Mutating a nanobody against ribosomal protein uL23

The binder covers a small, mostly helical patch on large ribosomal subunit protein uL23 from Mycoplasmoides gallisepticum, where the start of the target chain lies beside a later helix and the loop leaving it.

Target sequence: MQITDVLIKPILTEKTYGIMMSEPRKYTFLVNAKANKNYIKQAFKAIYGVTPIAVNTKIKKPARVRTGTQNPGYSRLEKIAIITVPFGVEVAITGEKPEPKEESSSKK

Starting nanobody: QVQLQESGGGLVQAGGSLRLSCAVSGISVSDVPMYWYRQAPGKQRELVAIIYILGRTDYADSAKGRFTISRDNTKNTVYLQMDNLKPEDTAVYYCNAEDLLDSYWGQGTQVTVSS

Backbone model:
């Protein structure tokens, strides 16, 4: 598992936007289900250059999707991480993947 | 078979400049954080500069304002521009790449700054 496989995408809802604007700021990501808290912390640091002070994870269990037949479906297992950064630190989380080229600038 | 190879070291007078290169194969320099370290005789190896995946950089206090880390993704190469060199910058300089489970090192390049 490579660094670029750990953070899949930011989760942006009213609730997650609210905690993103709190102090300390918290950023919510869909993450690789196989990634532990250590991998998530290391990947976040490697991508953004900020060391999280906390990582909290939860797993959304697959939900059975009823079809009314013998062929029931399930949603995929999803792992969600809430990543807390140090006081006074803000990170720009608009990208799901690292910048691919020589970057023109440092970002948060 | 990840390989890192430093070049660009040498002898330079104090106040001069050098540009170190780290040619990387087997991984992309934009997919991992890249580091420069140095080790002077009789001292512990110390961090000099970092470039993170999205391009943010950090520097040791001894390097700030004089050294610049950068990368060229088309050449898959990382650079350390060293300006206003001082005799205390004399060391072997190492390039390092860190993935989650793996750490990759070059063989080092000698930088010698004469007074």
């Amino acid at each position: 598992m490579q660094i670029t496989d750990v953070l899949i995408k930011p989760i942006l809802t009213e609730k997650t936007y609210g905690i993103m604007m709190s102090e300390p700021r918290k950023y919510t990501f869909l993450v690789n289900a196989k990634a532990n808290k250590n991998y998530i912390k290391q990947a976040f640091k490697a991508i953004y250059g900020v060391t999280p002070i906390a990582v909290n994870t939860k797993i959304k269990k697959p939900a059975r999707v009823r079809t009314g037949t013998q062929n029931p479906g399930y949603s995929r297992l999803e792992k969600i991480a809430i990543i807390t950064v140090p006081f006074g630190v803000e990170v720009a989380i608009t990208g799901e993947k690292p910048e691919p080229k020589e970057e023109s600038s440092s970002k948060k | 078979q990840v390989q890192l190879q430093e070049s660009g070291g040498g002898l330079v007078q104090a106040g001069g400049s050098l540009r170190l290169s780290c040619a990387v194969s087997g991984i992309s320099v934009s997919d991992v954080p890249m580091y420069w370290y140095r080790q002077a005789p009789g001292k512990q190896r110390e961090l000099v500069a970092i470039i993170y995946i999205l391009g943010r950089t950090d520097y040791a206090d001894s390097a700030k304002g004089r050294f610049t880390i950068s990368r060229d993704n088309t050449k898959n190469t990382v650079y350390l521009q060293m300006d206003n060199l001082k005799p205390e910058d004399t060391a072997v300089y190492y390039c390092n790449a860190e993935d989650l489970l793996d750490s990759y090192w070059g063989q080092g390049t000698q930088v010698t700054v004469s007074s």

Numbering runs sequentially along each chain, not by an antibody scheme. All structures and verdicts on binding here come from computation, not measurement.

At the outset, the nanobody's CDR1 rests on target I3, T4 and A46, CDR2 mainly covers A46 to G49, and CDR3 reaches M1 to I3, Y39 and Q42. Every mutation is in the binder, and each trial is compared with the reference, the best design so far.

Trial 1, Y52Q in CDR2, is predicted to be strongly deleterious. The tyrosine lies against target A46 and G49, whereas the glutamine variant has no reliable pose. Such small target residues leave room for a flat ring, which a flexible amide probably cannot replace.

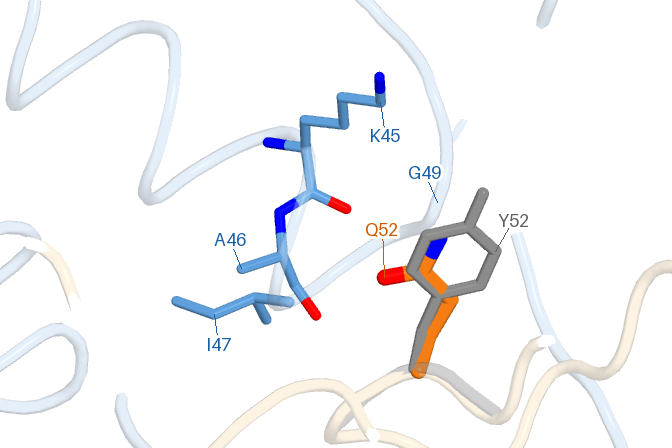
Y52Q, overlaid on the reference pose near target K45, A46, I47 and G49, with the old side chain gray, the new one orange and target residues blue. Only one of the repeated predictions is pictured each time, with dashes for its possible hydrogen bonds; the text counts only contacts that most of the models share.

In trial 2, L101P in CDR3, the modelled interface deteriorates sharply. The leucine's contact with target Y39 disappears, binder D99 loses its hydrogen bond to the I3 backbone, and binder L100 leaves Q2 and I3. Proline restricts the backbone, so it may distort the whole loop.

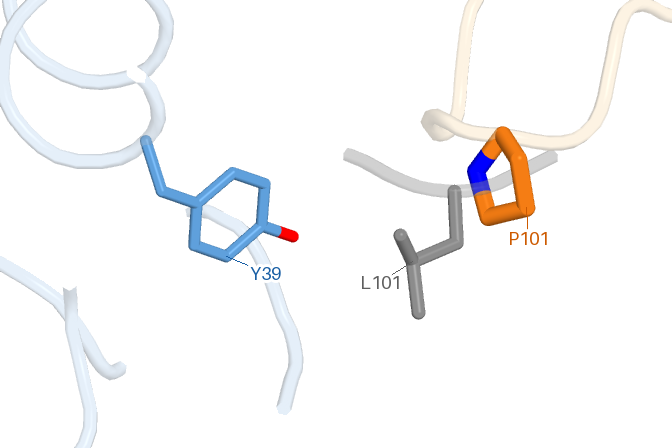
L101P beside target Y39.

Trial 3 combines G55Y, D58N and L101Y and is predicted to diminish binding. In CDR2, Y55 grazes target K97, and N58 loses the aspartate's faint contact with G49. Y101 reaches target M1 as well as Y39, but the pose shifts, costing binder D99 its hydrogen bond and L100 its contacts with Q2 and Y39. No one mutation can be blamed.

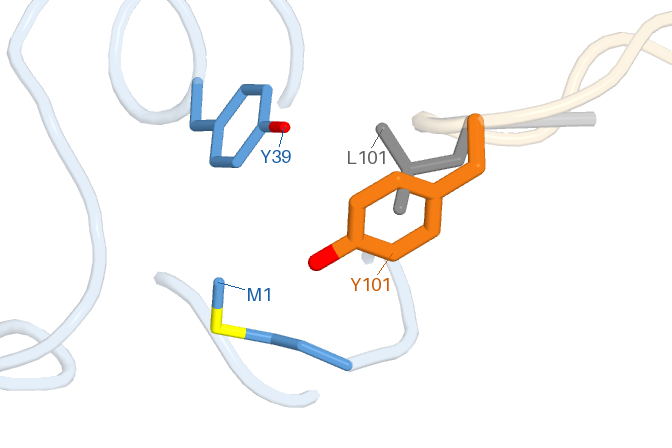
L101Y with target M1 and Y39.

Trial 4, with D31E, Y52T and I53Y, is predicted to be very harmful, and no dependable pose emerges. In the reference, D31 of CDR1 touches target T4, while I53 sits against I3, A46 and I47. Losing the ring at 52 could be enough, though a bulky tyrosine at 53 might also crowd its neighbours.

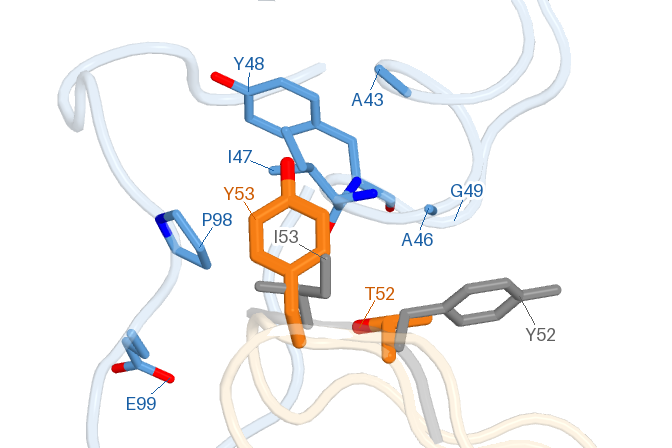
I53Y and Y52T, overlaid on the reference pose near target A43 and A46 to G49.

With L100Q in trial 5, predicted binding falls steeply. This CDR3 leucine nestles among target M1, Q2, I3, Y39 and Q42, and the glutamine variant cannot be placed with confidence. The two side chains are similar in size, which suggests that the site needs nonpolar character.

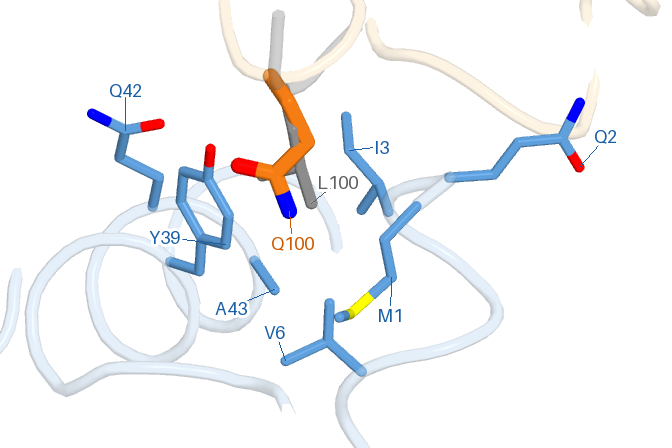
L100Q among target M1, Q2, I3, V6, Y39, Q42 and A43.

Trial 6 brings S30P, I53Y and G55N together, and the modelled interface deteriorates badly, leaving no trustworthy pose. Neither S30 nor G55 has a steady target contact in the reference, though both replacements could alter loop shape. I53Y is again a suspect, but has not been tested alone.

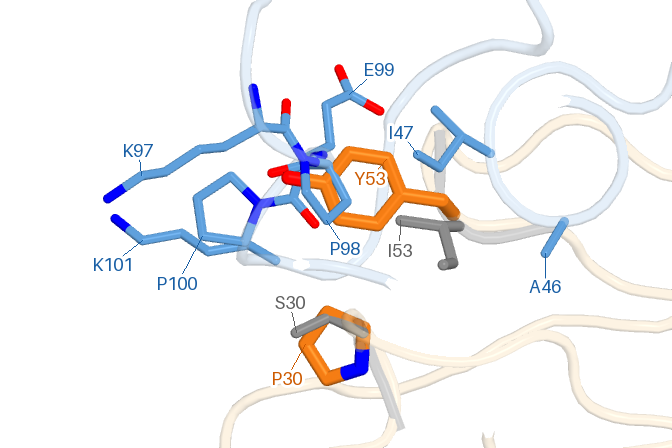
I53Y and S30P, overlaid on the reference pose near target A46, I47 and K97 to K101.

Trial 7, made of V32Y, L101P and D102N, is predicted to be severely deleterious. In the reference, V32 of CDR1 only brushes target I3, and D102 of CDR3 makes no lasting contact. The variant's pose is uncertain, and since L101P does great damage alone, little can be learned about the other two.

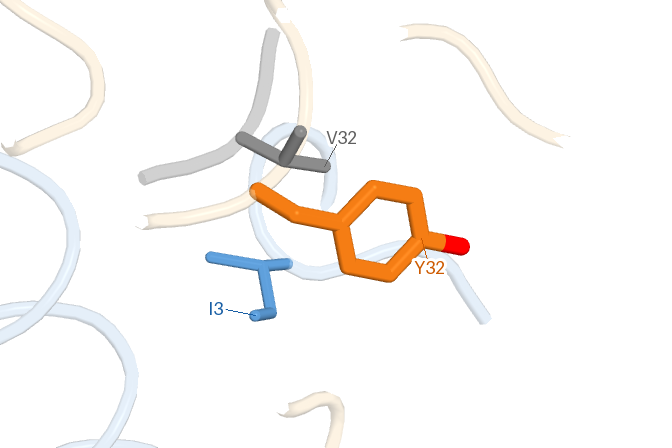
V32Y next to target I3.

P33T, in trial 8, is predicted to diminish binding greatly. The CDR1 proline sits against target I3 and A46; threonine hardly reaches either, and the pose moves. The compact, rigid ring probably both fits this nonpolar spot and steadies the loop.

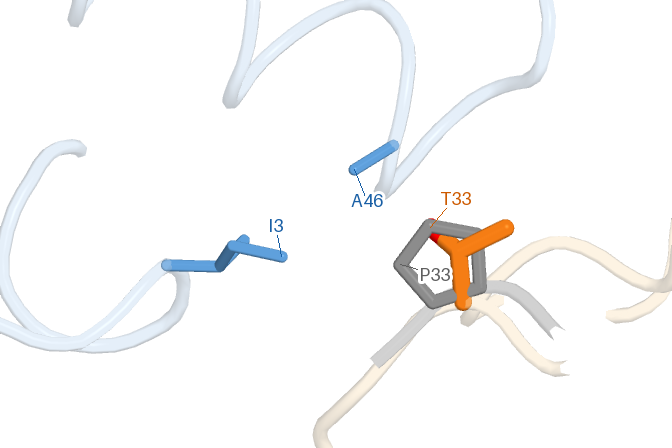
P33T with target I3 and A46.

Trial 9 tests Y52A, which is predicted to be highly harmful. A methyl group replaces the side chain covering target A46 and G49, and no credible pose remains. With both alanine and glutamine failing, the likely requirement is the ring's broad surface.

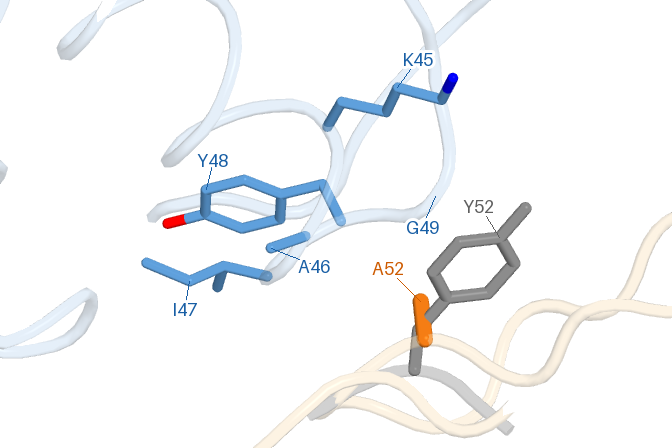
Y52A near target K45 to G49.

In trial 10, G55T is predicted to be deleterious. Neither residue holds a steady contact with the target, so contacts do not explain this. Glycine may permit a CDR2 turn that other residues strain, consistent with the mixed trials that put tyrosine or asparagine here.

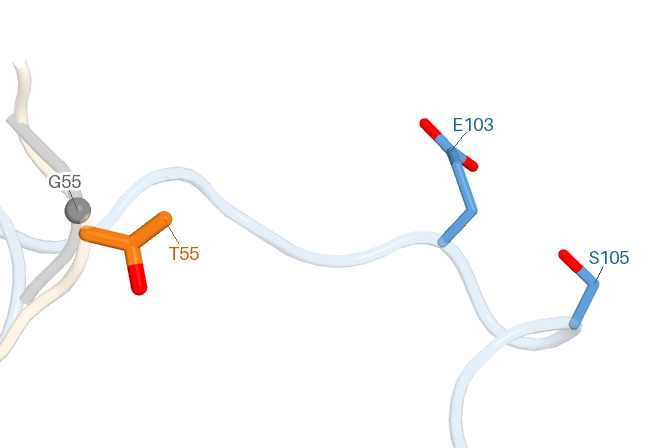
G55T with target E103 and S105.

S30G, in trial 11, is predicted to be neutral. This CDR1 position has no persistent target contact before or after, so the serine side chain seems dispensable. The starting design remains the reference.

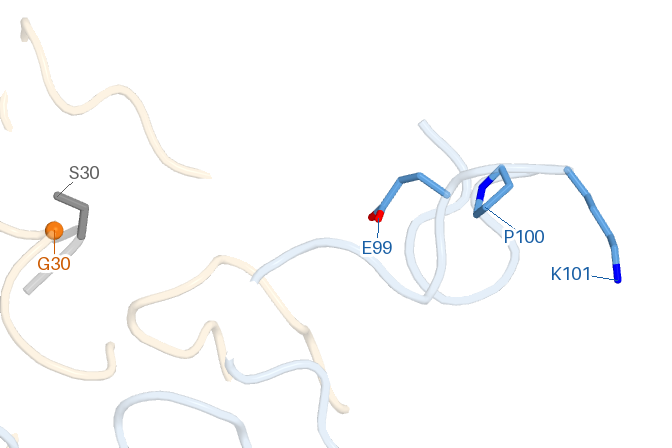
S30G with target E99, P100 and K101.

Trial 12 joins R56H, T57G and L100V, and predicted binding drops a long way, with no convincing pose. In the reference, R56 of CDR2 lies on target G49 and T57 has no steady contact. Valine may be too short for the site that L100 fills, but the CDR2 mutations could also contribute.

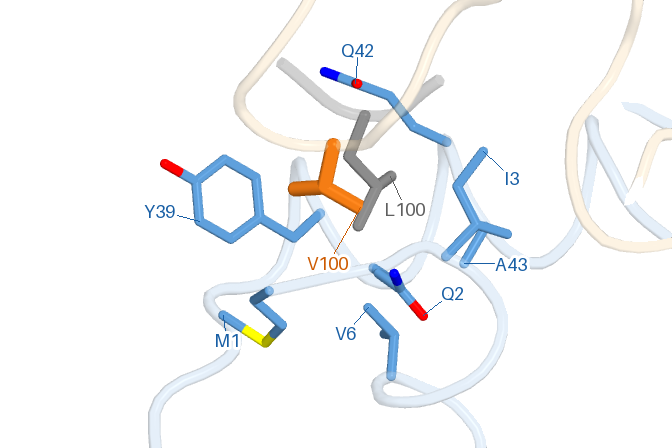
L100V among target M1, Q2, I3, V6, Y39, Q42 and A43.

Trial 13, D99T in CDR3, is predicted to boost binding. The aspartate touches target Q2 and hydrogen-bonds to the I3 backbone, while threonine only skims I3. The pose shifts, with binder L100 leaving Q2 and binder Y52 now also reaching K45. The contacts do not readily explain the gain, though removing a charge beside nonpolar I3 may help. D99T is carried forward in the new reference.

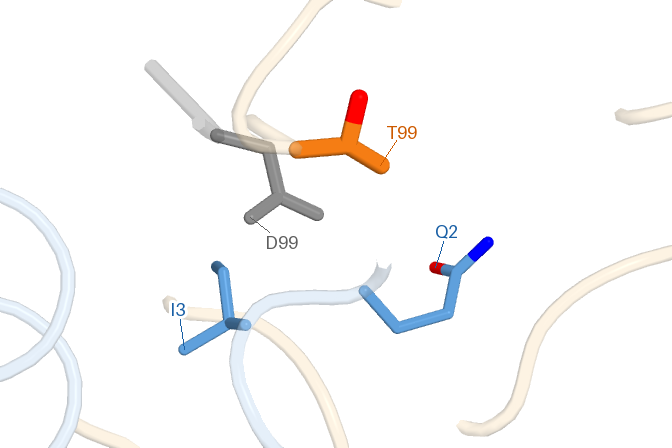
D99T beside target Q2 and I3.

Trial 14, with Y52F, I53L and D58N, is predicted to be harmless, though no better, so it is not adopted. F52 covers target K45, A46 and G49 just as tyrosine does, suggesting that the hydroxyl matters little. L53 gives up I3 but retains contact with A46 and I47, including the backbone hydrogen bond to A46. N58 again loses the light touch on G49.

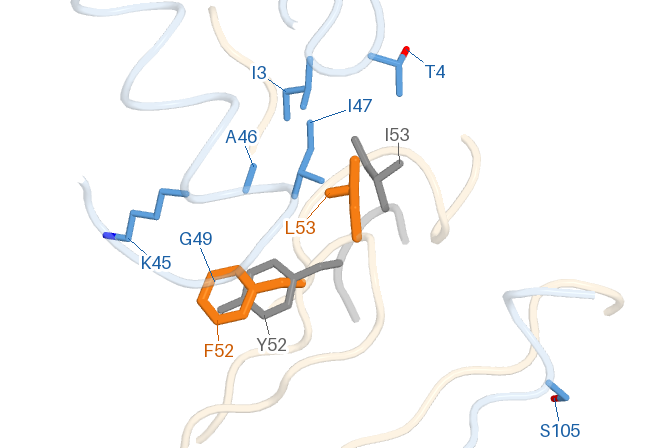
I53L and Y52F with target I3, T4, K45, A46, I47 and G49.

With D58G in trial 15, the modelled interface deteriorates. The slight contact with target G49 goes, the pose shifts, and binder R56 also comes off G49. Asparagine loses the same slight contact in a neutral combination, so the trouble may instead be glycine loosening the structure around CDR2.

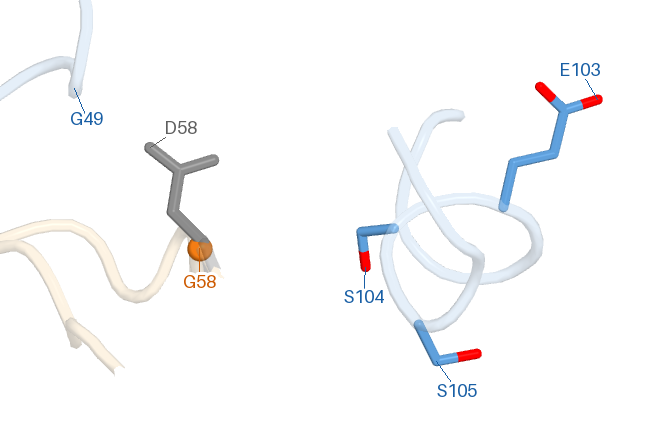
D58G with target G49 and E103 to S105.

Trial 16 combines V32I, Y52V and E98W and is predicted to be strongly harmful. I32 loses the valine's marginal contact with target I3, and V52 touches I47 and G49 but not K45 or A46. In CDR3, W98 lies against I3 and Q42, where glutamate only grazed I3, yet the pose shifts and binder L100 leaves Q42. The missing ring at 52 is a plausible cause, although tryptophan may also displace L100.

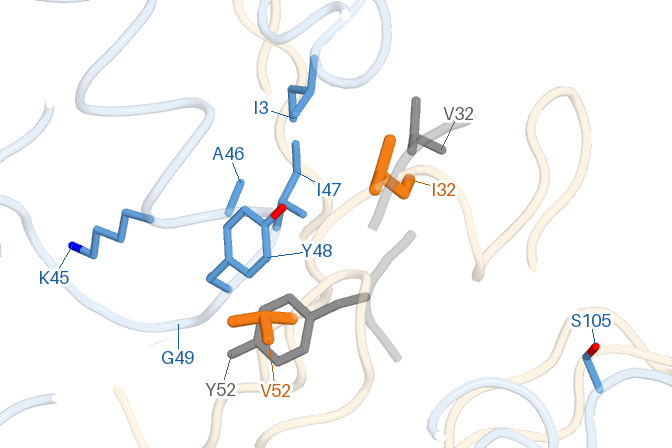
Y52V and V32I with target I3 and K45 to G49.

Trial 17, with T57L, L100F and L101Y, is predicted to be beneficial. L57, like the threonine before it, has no steady target contact. F100 keeps target I3, Y39 and Q42 and trades M1 for Q2 and V6, suggesting that the larger ring fills the site more fully. Y101 exchanges a glancing contact with Y39 for packing against M1 and a hydrogen bond to its backbone. L101Y also appeared in the unfavorable trial 3, so context may matter, and no single mutation can take the credit. All three are kept.

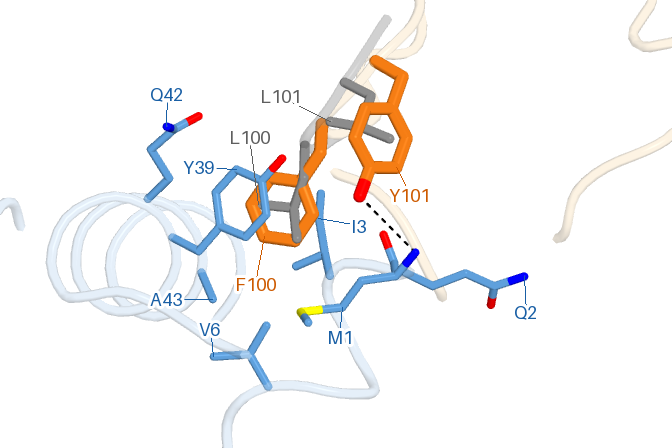
L100F and L101Y among target M1, Q2, I3, V6, Y39, Q42 and A43.

This design, carrying T57L, D99T, L100F and L101Y, is the best overall. Its interface is modelled with confidence, and its predicted binding is far better than that of the start.

Final nanobody: QVQLQESGGGLVQAGGSLRLSCAVSGISVSDVPMYWYRQAPGKQRELVAIIYILGRLDYADSAKGRFTISRDNTKNTVYLQMDNLKPEDTAVYYCNAETFYDSYWGQGTQVTVSS

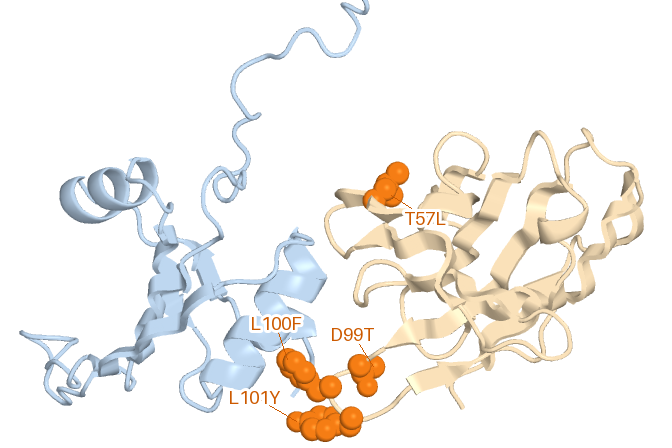
The final complex, with the target pale blue, the binder pale orange and side chains that differ from the start as orange spheres.

On this target, the predictions favor nonpolar cover in two neighbouring areas. Around target A46 to G49, they favor an aromatic ring at binder position 52, proline at 33, and aliphatic residues at 53 and 54, whose backbones hydrogen-bond to A46 and I47, although 54 is never varied. Among target I3, V6, Y39 and Q42, they favor leucine or phenylalanine at binder 100, flanked in the best design by threonine at 99 and a tyrosine at 101 that reaches M1.

They weigh against nonaromatic residues at binder 52, a polar amide at 100, threonine at 33 and proline at 101, and more tentatively against tyrosine at 53 and valine at 100. They also favor keeping glycine at 55 and avoiding it at 58, even though these binder positions have little or no direct contact with the target.